Side-chain replacements in a nanobody against a DUF427 protein

The target is a DUF427 domain-containing protein from Phyllobacteriaceae.

Target sequence: MQPLAVNSAGRPGALTITPFDGAVTVRFSDAIIASSERAKVLYEEGHDPVFYIPFDDIYFEFLEKTNTTTRSSLKGTASYWRVQAVGGAADDFMWAYETPDTPALAIACHGAFDPDKARIDADPAEDKRHTPHIPE

Starting nanobody, numbered sequentially rather than by an antibody scheme: QVQLVESGGGLVQAGGSLRLSCAASGFTSSIYAMNWFRRAPGKEREFVAAINTDDDSTFYTDSVQGRFTISRDHAKNTVSLQMNSLRPEDTAVYYCAALTLRRSGLRLYWGQGTRVTVSA

Folding the sequences together gives this model.
């Protein structure tokens, strides 16, 4: 497979994975759980899109892997982590497909966060082609 | 009251062209990308094209690459899909969708759809 944009190469029609151009921060209570400029967006029929953040950008000291798993016919088996921080805890806070099936290979070693439990802030990148700007 | 309104669908002969438009209004949160999806009779909805609002970079599904062009009018907050060299398998309801950055996570907002029929 040639290195192409994720959404244009090697994927089934029901699943699209694209890079997010910007910064994503995941918080629980007052703790930053993840902070990344390399997040991906997964589109799946029948679901809201989901951020997937590389494990290298996740602070696993707040997370404990649990015995909960779920199965996706397109993505494989998801493992789950709980979060524990000052001020609280939540089960099933993060999931990941540790050995994803072929359509989801681009999210290998990425974690996704429950938007009902996590605060997820995303800031798109400004246009990096430099031009003089007109201030407001 | 977020609204996405598609227009430009219709009946066209194979080899012909159509231009779809989508007007977005009522959005108070940031739209990260404008998208086109389509649903052919008896099939699942599939991604067609997207344009990122930050730098206008574009993405296309393989089956439309080189034939379809997504573009944006920055002044009017509209997105267009120029569809050239149309084939009968392009027959579908085409949906505009806005990918927004909400307080926690992402959300797609959908238009009502516009029907495109490509006759042999």
């Amino acid at each position: 497979m040639q290195p192409l944009a994720v959404n244009s190469a090697g994927r089934p029609g029901a699943l699209t994975i694209t890079p997010f151009d910007g910064a994503v921060t995941v918080r629980f209570s007052d703790a930053i759980i993840a902070s990344s400029e390399r997040a991906k967006v997964l589109y799946e029929e029948g679901h809201d899109p989901v951020f997937y953040i590389p494990f290298d950008d996740i602070y696993f000291e707040f997370l404990e892997k649990t015995n909960t798993t779920t199965r996706s016919s397109l993505k494989g088996t998801a493992s789950y982590w709980r979060v524990q921080a000052v001020g609280g805890a939540a089960d099933d806070f993060m999931w990941a497909y540790e050995t994803p099936d072929t359509p989801a290979l681009a999210i290998a070693c990425h974690g996704a966060f429950d938007p009902d439990k996590a605060r997820i802030d995303a800031d798109p990148a400004e246009d990096k082609r430099h031009t003089p700007h007109i201030p407001e | 009251q977020v609204q996405l309104v598609e227009s430009g669908g219709g009946l066209v002969q194979a080899g012909g062209s159509l231009r779809l438009s989508c007007a977005a209004s009522g959005f108070t949160s940031s739209i990260y990308a404008m998208n086109w999806f389509r649903r052919a009779p008896g099939k699942e909805r599939e991604f067609v094209a997207a344009i990122n609002t930050d730098d206008d970079s574009t993405f296309y599904t393989d089956s439309v690459q080189g034939r379809f062009t997504i573009s944006r009018d920055h002044a009017k907050n509209t997105v267009s899909l120029q569809m050239n060299s149309l084939r009968p398998e392009d027959t579908a309801v085409y949906y505009c969708a806005a990918l927004t950055l909400r307080r926690s996570g992402l959300r797609l907002y959908w238009g009502q759809g516009t029907r495109v029929t490509v006759s042999a």

All structures and binding outcomes here are computed predictions, not laboratory measurements.

1. What do L99V and G105V do to the starting nanobody, the first baseline? In its CDR3 loop, Leu99 rests on target Tyr43 and Pro49, while Gly105 grazes target Phe51 and Ile120. Result: The candidate ranks worse and is set aside. It has no reliable predicted pose, and the effects of the two replacements cannot be separated.

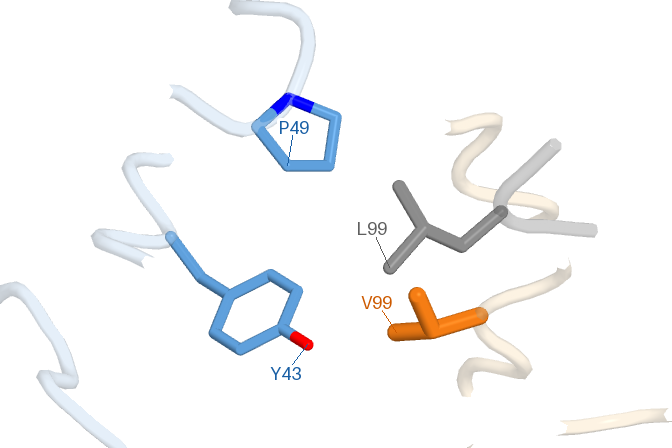
L99V beside target Tyr43 and Pro49, with the old side chain gray, the new one orange and target residues blue. Throughout, dashed lines are the polar contacts of just the one model drawn; the text goes by what most predictions agree on, which may be fewer bonds.

2. How does L101N fare? Leu101 in CDR3 lies against target Phe20, Ala122 and Pro124. Result: The replacement is predicted to be harmful, so leucine stays. The binding mode becomes uncertain, perhaps because a polar amide suits this nonpolar patch poorly.

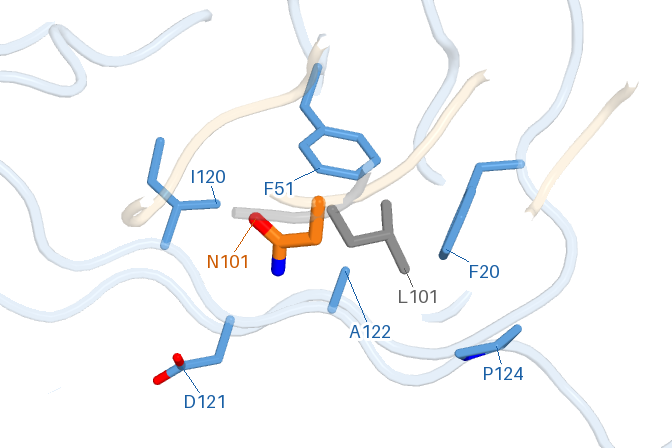
L101N with target Phe20, Ala122, Pro124 and neighbors.

3. What follows from S104Q? Ser104 in CDR3 hydrogen-bonds to the target backbone at Pro115, Ala118 and Ile120. Result: Glutamine is expected to hurt and is not kept. Its contacts cannot be assigned with confidence, but it is probably too long to stand in for serine so near the backbone.

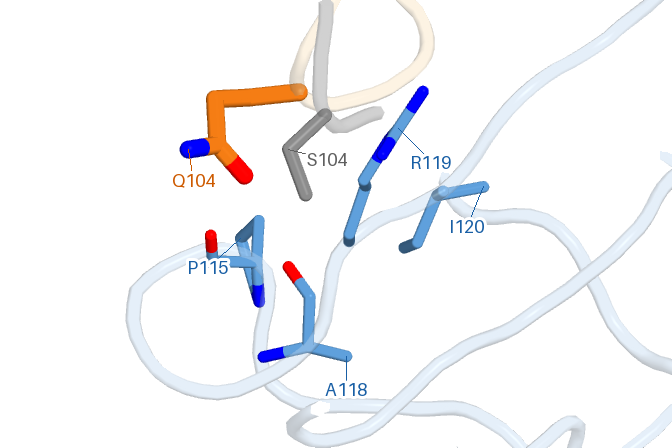
S104Q with target Pro115, Ala118, Arg119 and Ile120.

4. What happens when D54E is paired with L108F? Asp54 in CDR2 sits near the likewise negative target Asp21, and Leu108 in CDR3 contacts target Tyr43 and Pro49. Result: The candidate is predicted to bind worse, and the baseline stands. No dependable pose emerges. Glutamate keeps the like charge and phenylalanine adds bulk, so either could contribute.

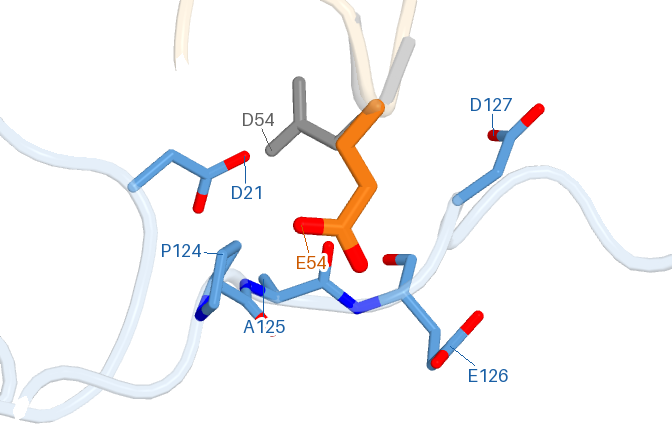
D54E, overlaid on the baseline pose, near target Asp21 and Pro124 through Asp127.

5. What is the effect of L106I with L108I? In CDR3, Leu106 nestles against target Val41, Pro49, Val50 and Phe51, and Leu108 against target Tyr43 and Pro49. Result: The pair is predicted to be deleterious and is dropped. The nanobody's placement becomes doubtful. Isoleucine branches closer to the backbone, which may spoil the fit at either position.

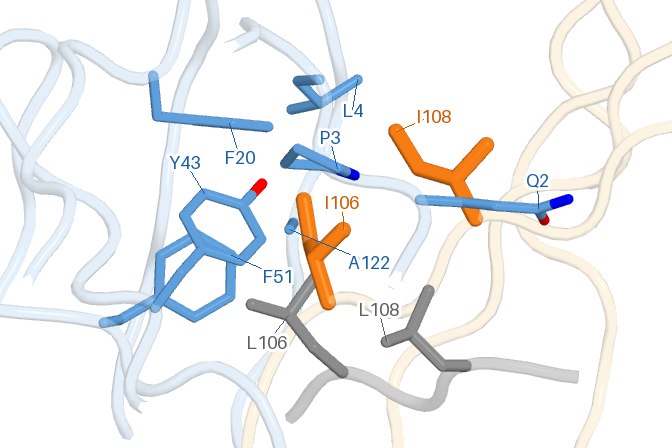
L106I and L108I with target residues including Phe20, Tyr43, Phe51 and Ala122.

6. How does L99Q compare with the baseline? Binder Leu99 touches the rings of target Tyr43 and Pro49. Result: It ranks worse, and Leu99 remains. There is no trustworthy pose to inspect, though a polar group is plausibly a poor partner for these rings.

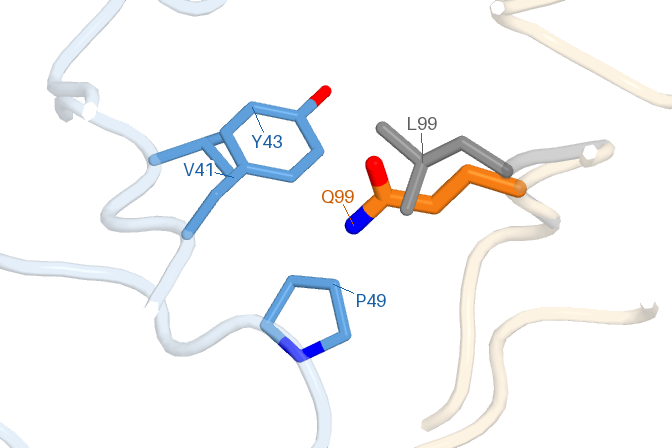
L99Q, overlaid on the baseline pose, with target Val41, Tyr43 and Pro49.

7. What does S104L do? Binder Ser104 makes hydrogen bonds to the main chain of target Pro115, Ala118 and Ile120. Result: Leucine is predicted to be harmful and is not adopted. The modelled complex is uncertain, and the added bulk and missing hydroxyl are both possible causes.

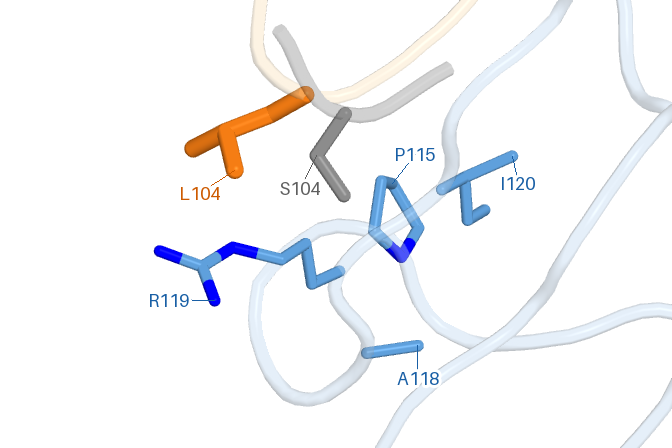
S104L with target Pro115, Ala118, Arg119 and Ile120.

8. What comes of L106P? Binder Leu106 covers target Val41, Pro49, Val50 and Phe51. Result: The candidate is predicted to bind worse and is discarded. It finds no convincing pose. Proline probably covers less of this hydrophobic patch, and its rigid backbone may distort the loop.

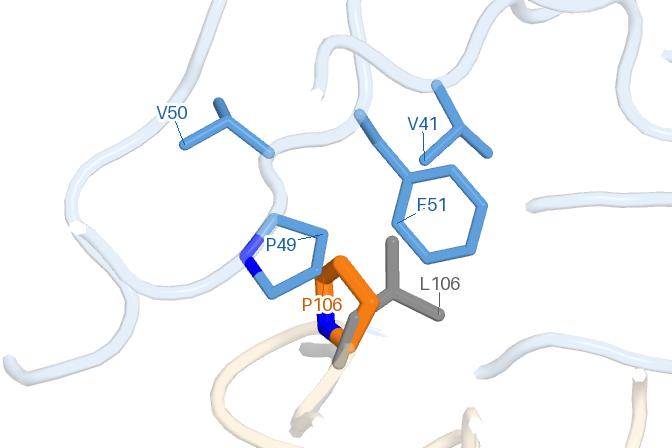
L106P, overlaid on the baseline pose, with target Val41, Pro49, Val50 and Phe51.

9. How does the design respond to R107N? Arg107 in CDR3 only brushes target Asp48 and Pro49. Result: The replacement is expected to hurt, so arginine stays. The new pose is unreliable, and such light contacts do not explain the loss, although attraction to target Asp48 may matter.

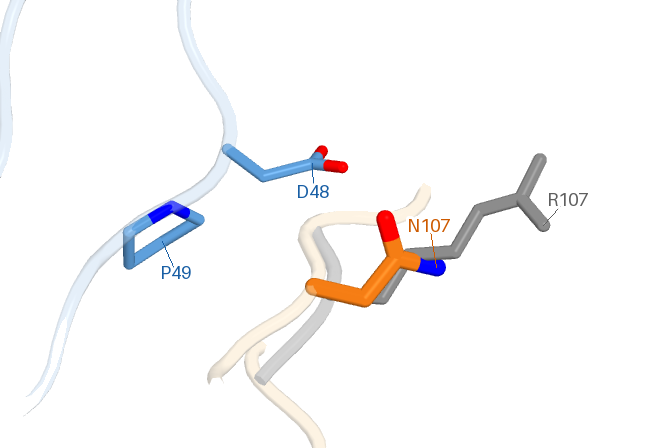
R107N, overlaid on the baseline pose, with target Asp48 and Pro49.

10. Where does L101V rank? Binder Leu101 meets target Phe20, Ala122 and Pro124. Result: It ranks worse, leaving the baseline in place. Its contacts are unresolved. Valine is nonpolar but shorter, which suggests that this position needs reach as well as hydrophobicity.

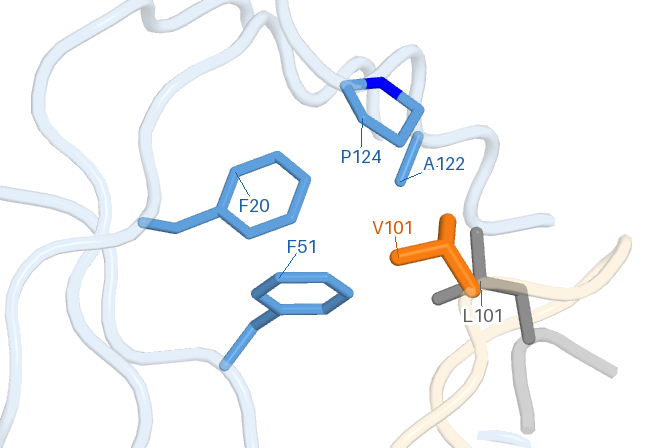
L101V with target Phe20, Phe51, Ala122 and Pro124.

11. What do S104F and L106F do together? Binder Ser104 bonds to the target backbone at Pro115, Ala118 and Ile120, and binder Leu106 sits on target Val41 and Pro49 through Phe51. Result: The pair is predicted to be deleterious and is not kept. The nanobody cannot be placed with confidence, possibly because one or both rings crowd the site.

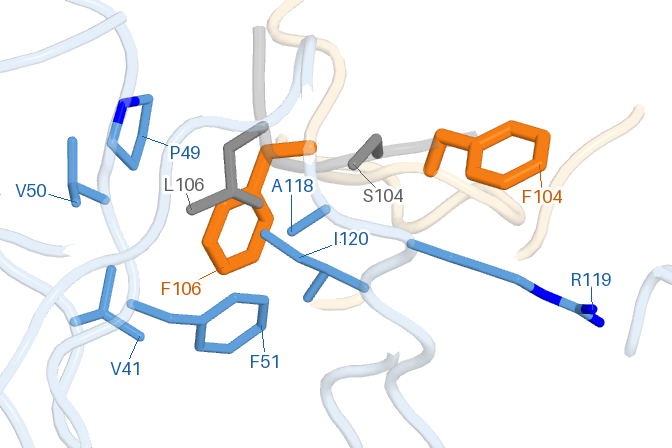
S104F and L106F with target Val41, Pro49 through Phe51, and Ala118 through Ile120.

12. What happens with M34L and D54S? Met34 in CDR1 has no consistent target contact, while binder Asp54 holds its negative charge near target Asp21. Result: The candidate is predicted to bind far better and becomes the baseline. Ser54 touches and hydrogen-bonds to target Asp21, while Leu34 still makes no steady contact. The pose shifts: binder Tyr32 moves its hydrogen bond from the backbone of target Asp21 to that of Ala122, against which it also settles. Binder Asn35 meets target Tyr43, and binder Leu101 leaves target Pro124. Relief of charge repulsion is a plausible reason, but neither replacement is tested alone.

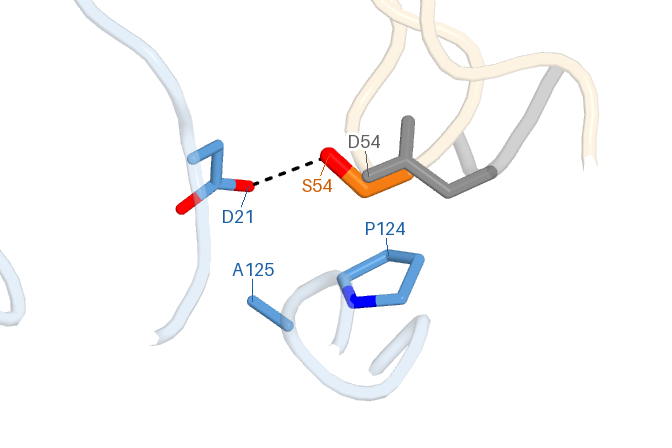
D54S with target Asp21, Pro124 and Ala125.

13. What does G105S do? In this baseline, binder Gly105 lightly touches target Pro115. Result: It is predicted to be helpful and is carried forward. Ser105 rests more fully on Pro115, so a small side chain may add contact surface or steady the loop.

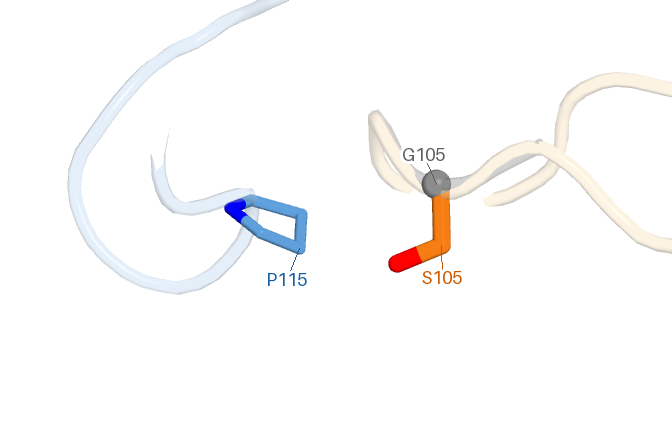
G105S beside target Pro115.

14. How do L101V and L106M fare? Binder Leu101 now contacts target Asp121 and Ala122, and binder Leu106 still covers target Val41 and Pro49 through Phe51. Result: The candidate ranks far worse, and both leucines stay. No credible pose is found. L101V ranks worse alone in candidate 10, so it may account for some or all of the loss.

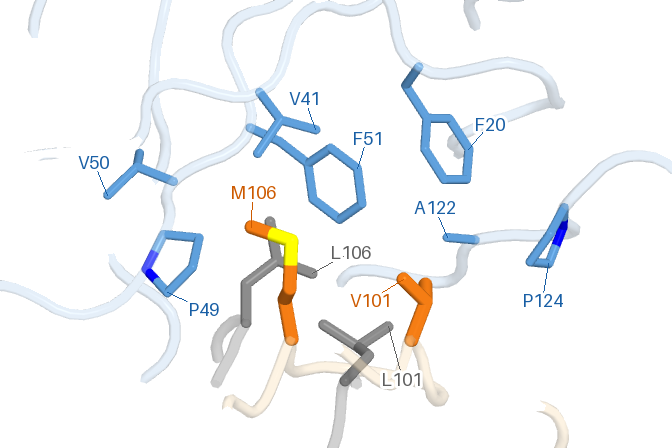
L101V and L106M with target residues including Phe20, Val41, Pro49, Phe51 and Ala122.

15. What is the effect of L99I? Binder Leu99 now lies against target Val41, Tyr43 and Pro49. Result: It is predicted to be strongly deleterious and is dropped. The binding geometry becomes uncertain. Because the two side chains are isomers, shape is a likelier cause than size or polarity.

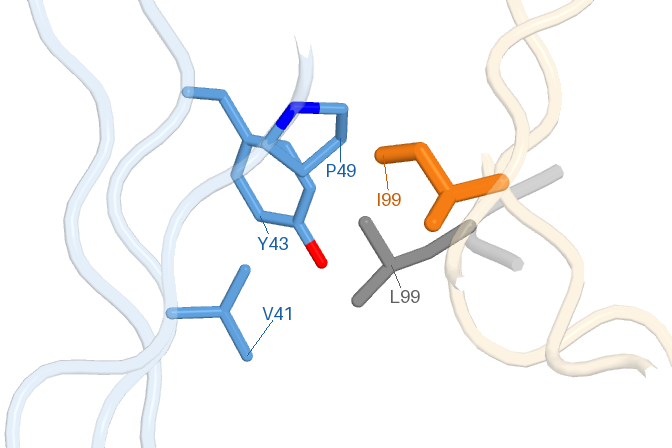
L99I with target Val41, Tyr43 and Pro49.

16. What follows from D55T? Asp55 in CDR2 presses against target Asp21, which carries the same charge. Result: The replacement is predicted to be beneficial and joins the baseline. Thr55 keeps the contact and hydrogen-bonds to Asp21. That target residue also gains a hydrogen bond from binder Ser57 and contact with binder Asn52, while losing its bond to binder Ser54. Trading a repelling charge for a neutral donor probably explains the gain.

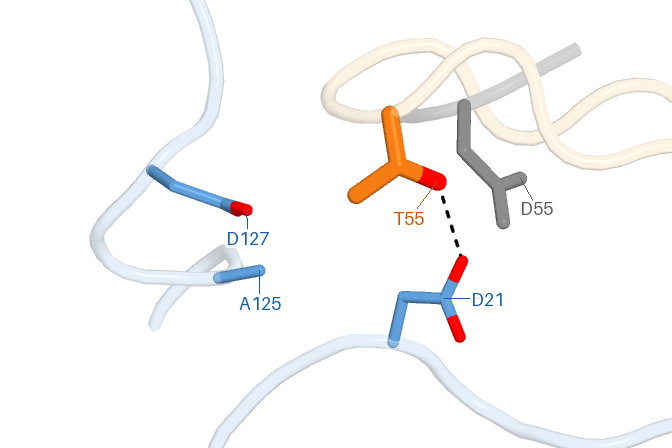
D55T with target Asp21, Ala125 and Asp127.

17. How does N35S compare? Asn35 in CDR1 hydrogen-bonds to target Tyr43. Result: It is predicted to be roughly neutral, and the baseline keeps asparagine. Ser35 has no lasting target contact. Binder Glu44 also loses its salt bridge to target Arg11, and binder Leu99 its contact with target Val41, which suggests that these interactions are dispensable here.

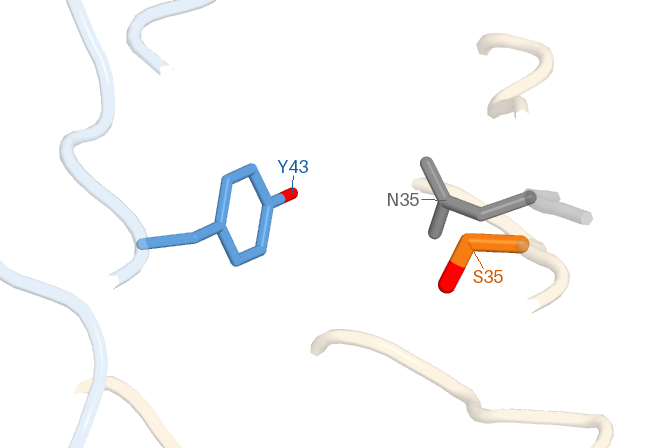
N35S beside target Tyr43.

18. What does S104L do in the current baseline? Binder Ser104 fits against target Pro115, Arg119 and Ile120 and hydrogen-bonds to the backbone of Ala118 and Ile120. Result: The candidate is predicted to bind far worse, so serine stays. Leu104 contacts only target Arg119, and the lost hydrogen bonds and close fit are the likely reasons.

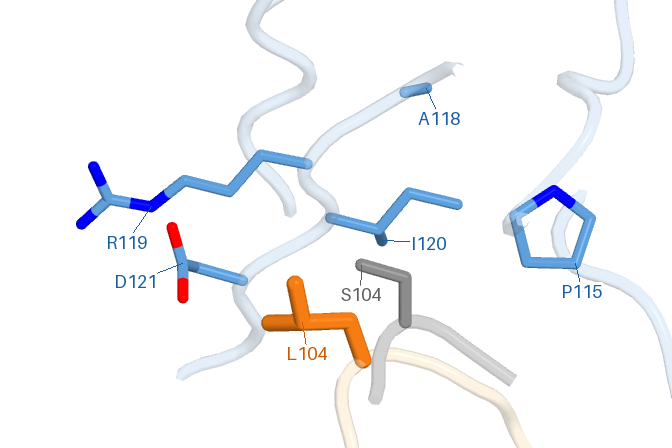
S104L with target Pro115 and Ala118 through Asp121.

The best design overall is candidate 16, which carries M34L, D54S, D55T and G105S. It ranks far better than the starting nanobody, and its interface is predicted with confidence.

Final sequence: QVQLVESGGGLVQAGGSLRLSCAASGFTSSIYALNWFRRAPGKEREFVAAINTSTDSTFYTDSVQGRFTISRDHAKNTVSLQMNSLRPEDTAVYYCAALTLRRSSLRLYWGQGTRVTVSA

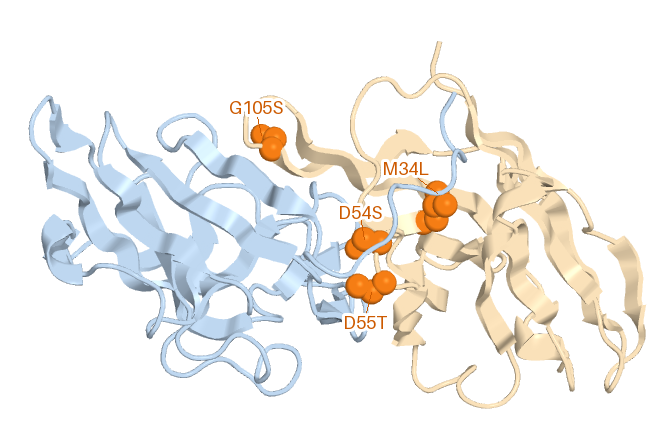
The whole final complex, with the target pale blue, the binder pale orange and side chains that differ from the start as orange spheres.

What does this target want from a binder? In CDR3, the predictions favor leucines on its largely nonpolar surface: Leu99 on target Val41 and Pro49, Leu101 on target Phe51, Asp121 and Ala122, and Leu106 on target Val41 and Pro49 through Phe51. Binder Leu108 covers target Tyr43 and Pro49, though it is never replaced alone. The predictions also favor small side chains at binder positions 104 and 105, with Ser104 bonding to the target backbone and Ser105 preferred over glycine. Binder Arg107, which ends in a salt bridge with target Asp48, is preferred over asparagine.

Around target Asp21, the predictions favor neutral hydrogen-bond donors in CDR2, most clearly Thr55. Other modelled contacts are untested: binder Tyr32, Phe37, Phe47 and Phe59 supply aromatic packing, binder Arg39 and Arg45 pair with target Glu45, and binder Asp56 pairs with target Arg129.

The predictions argue against negative charge beside target Asp21, larger side chains at binder position 104, proline at 106, and polar or beta-branched replacements for the leucines at 99 and 101.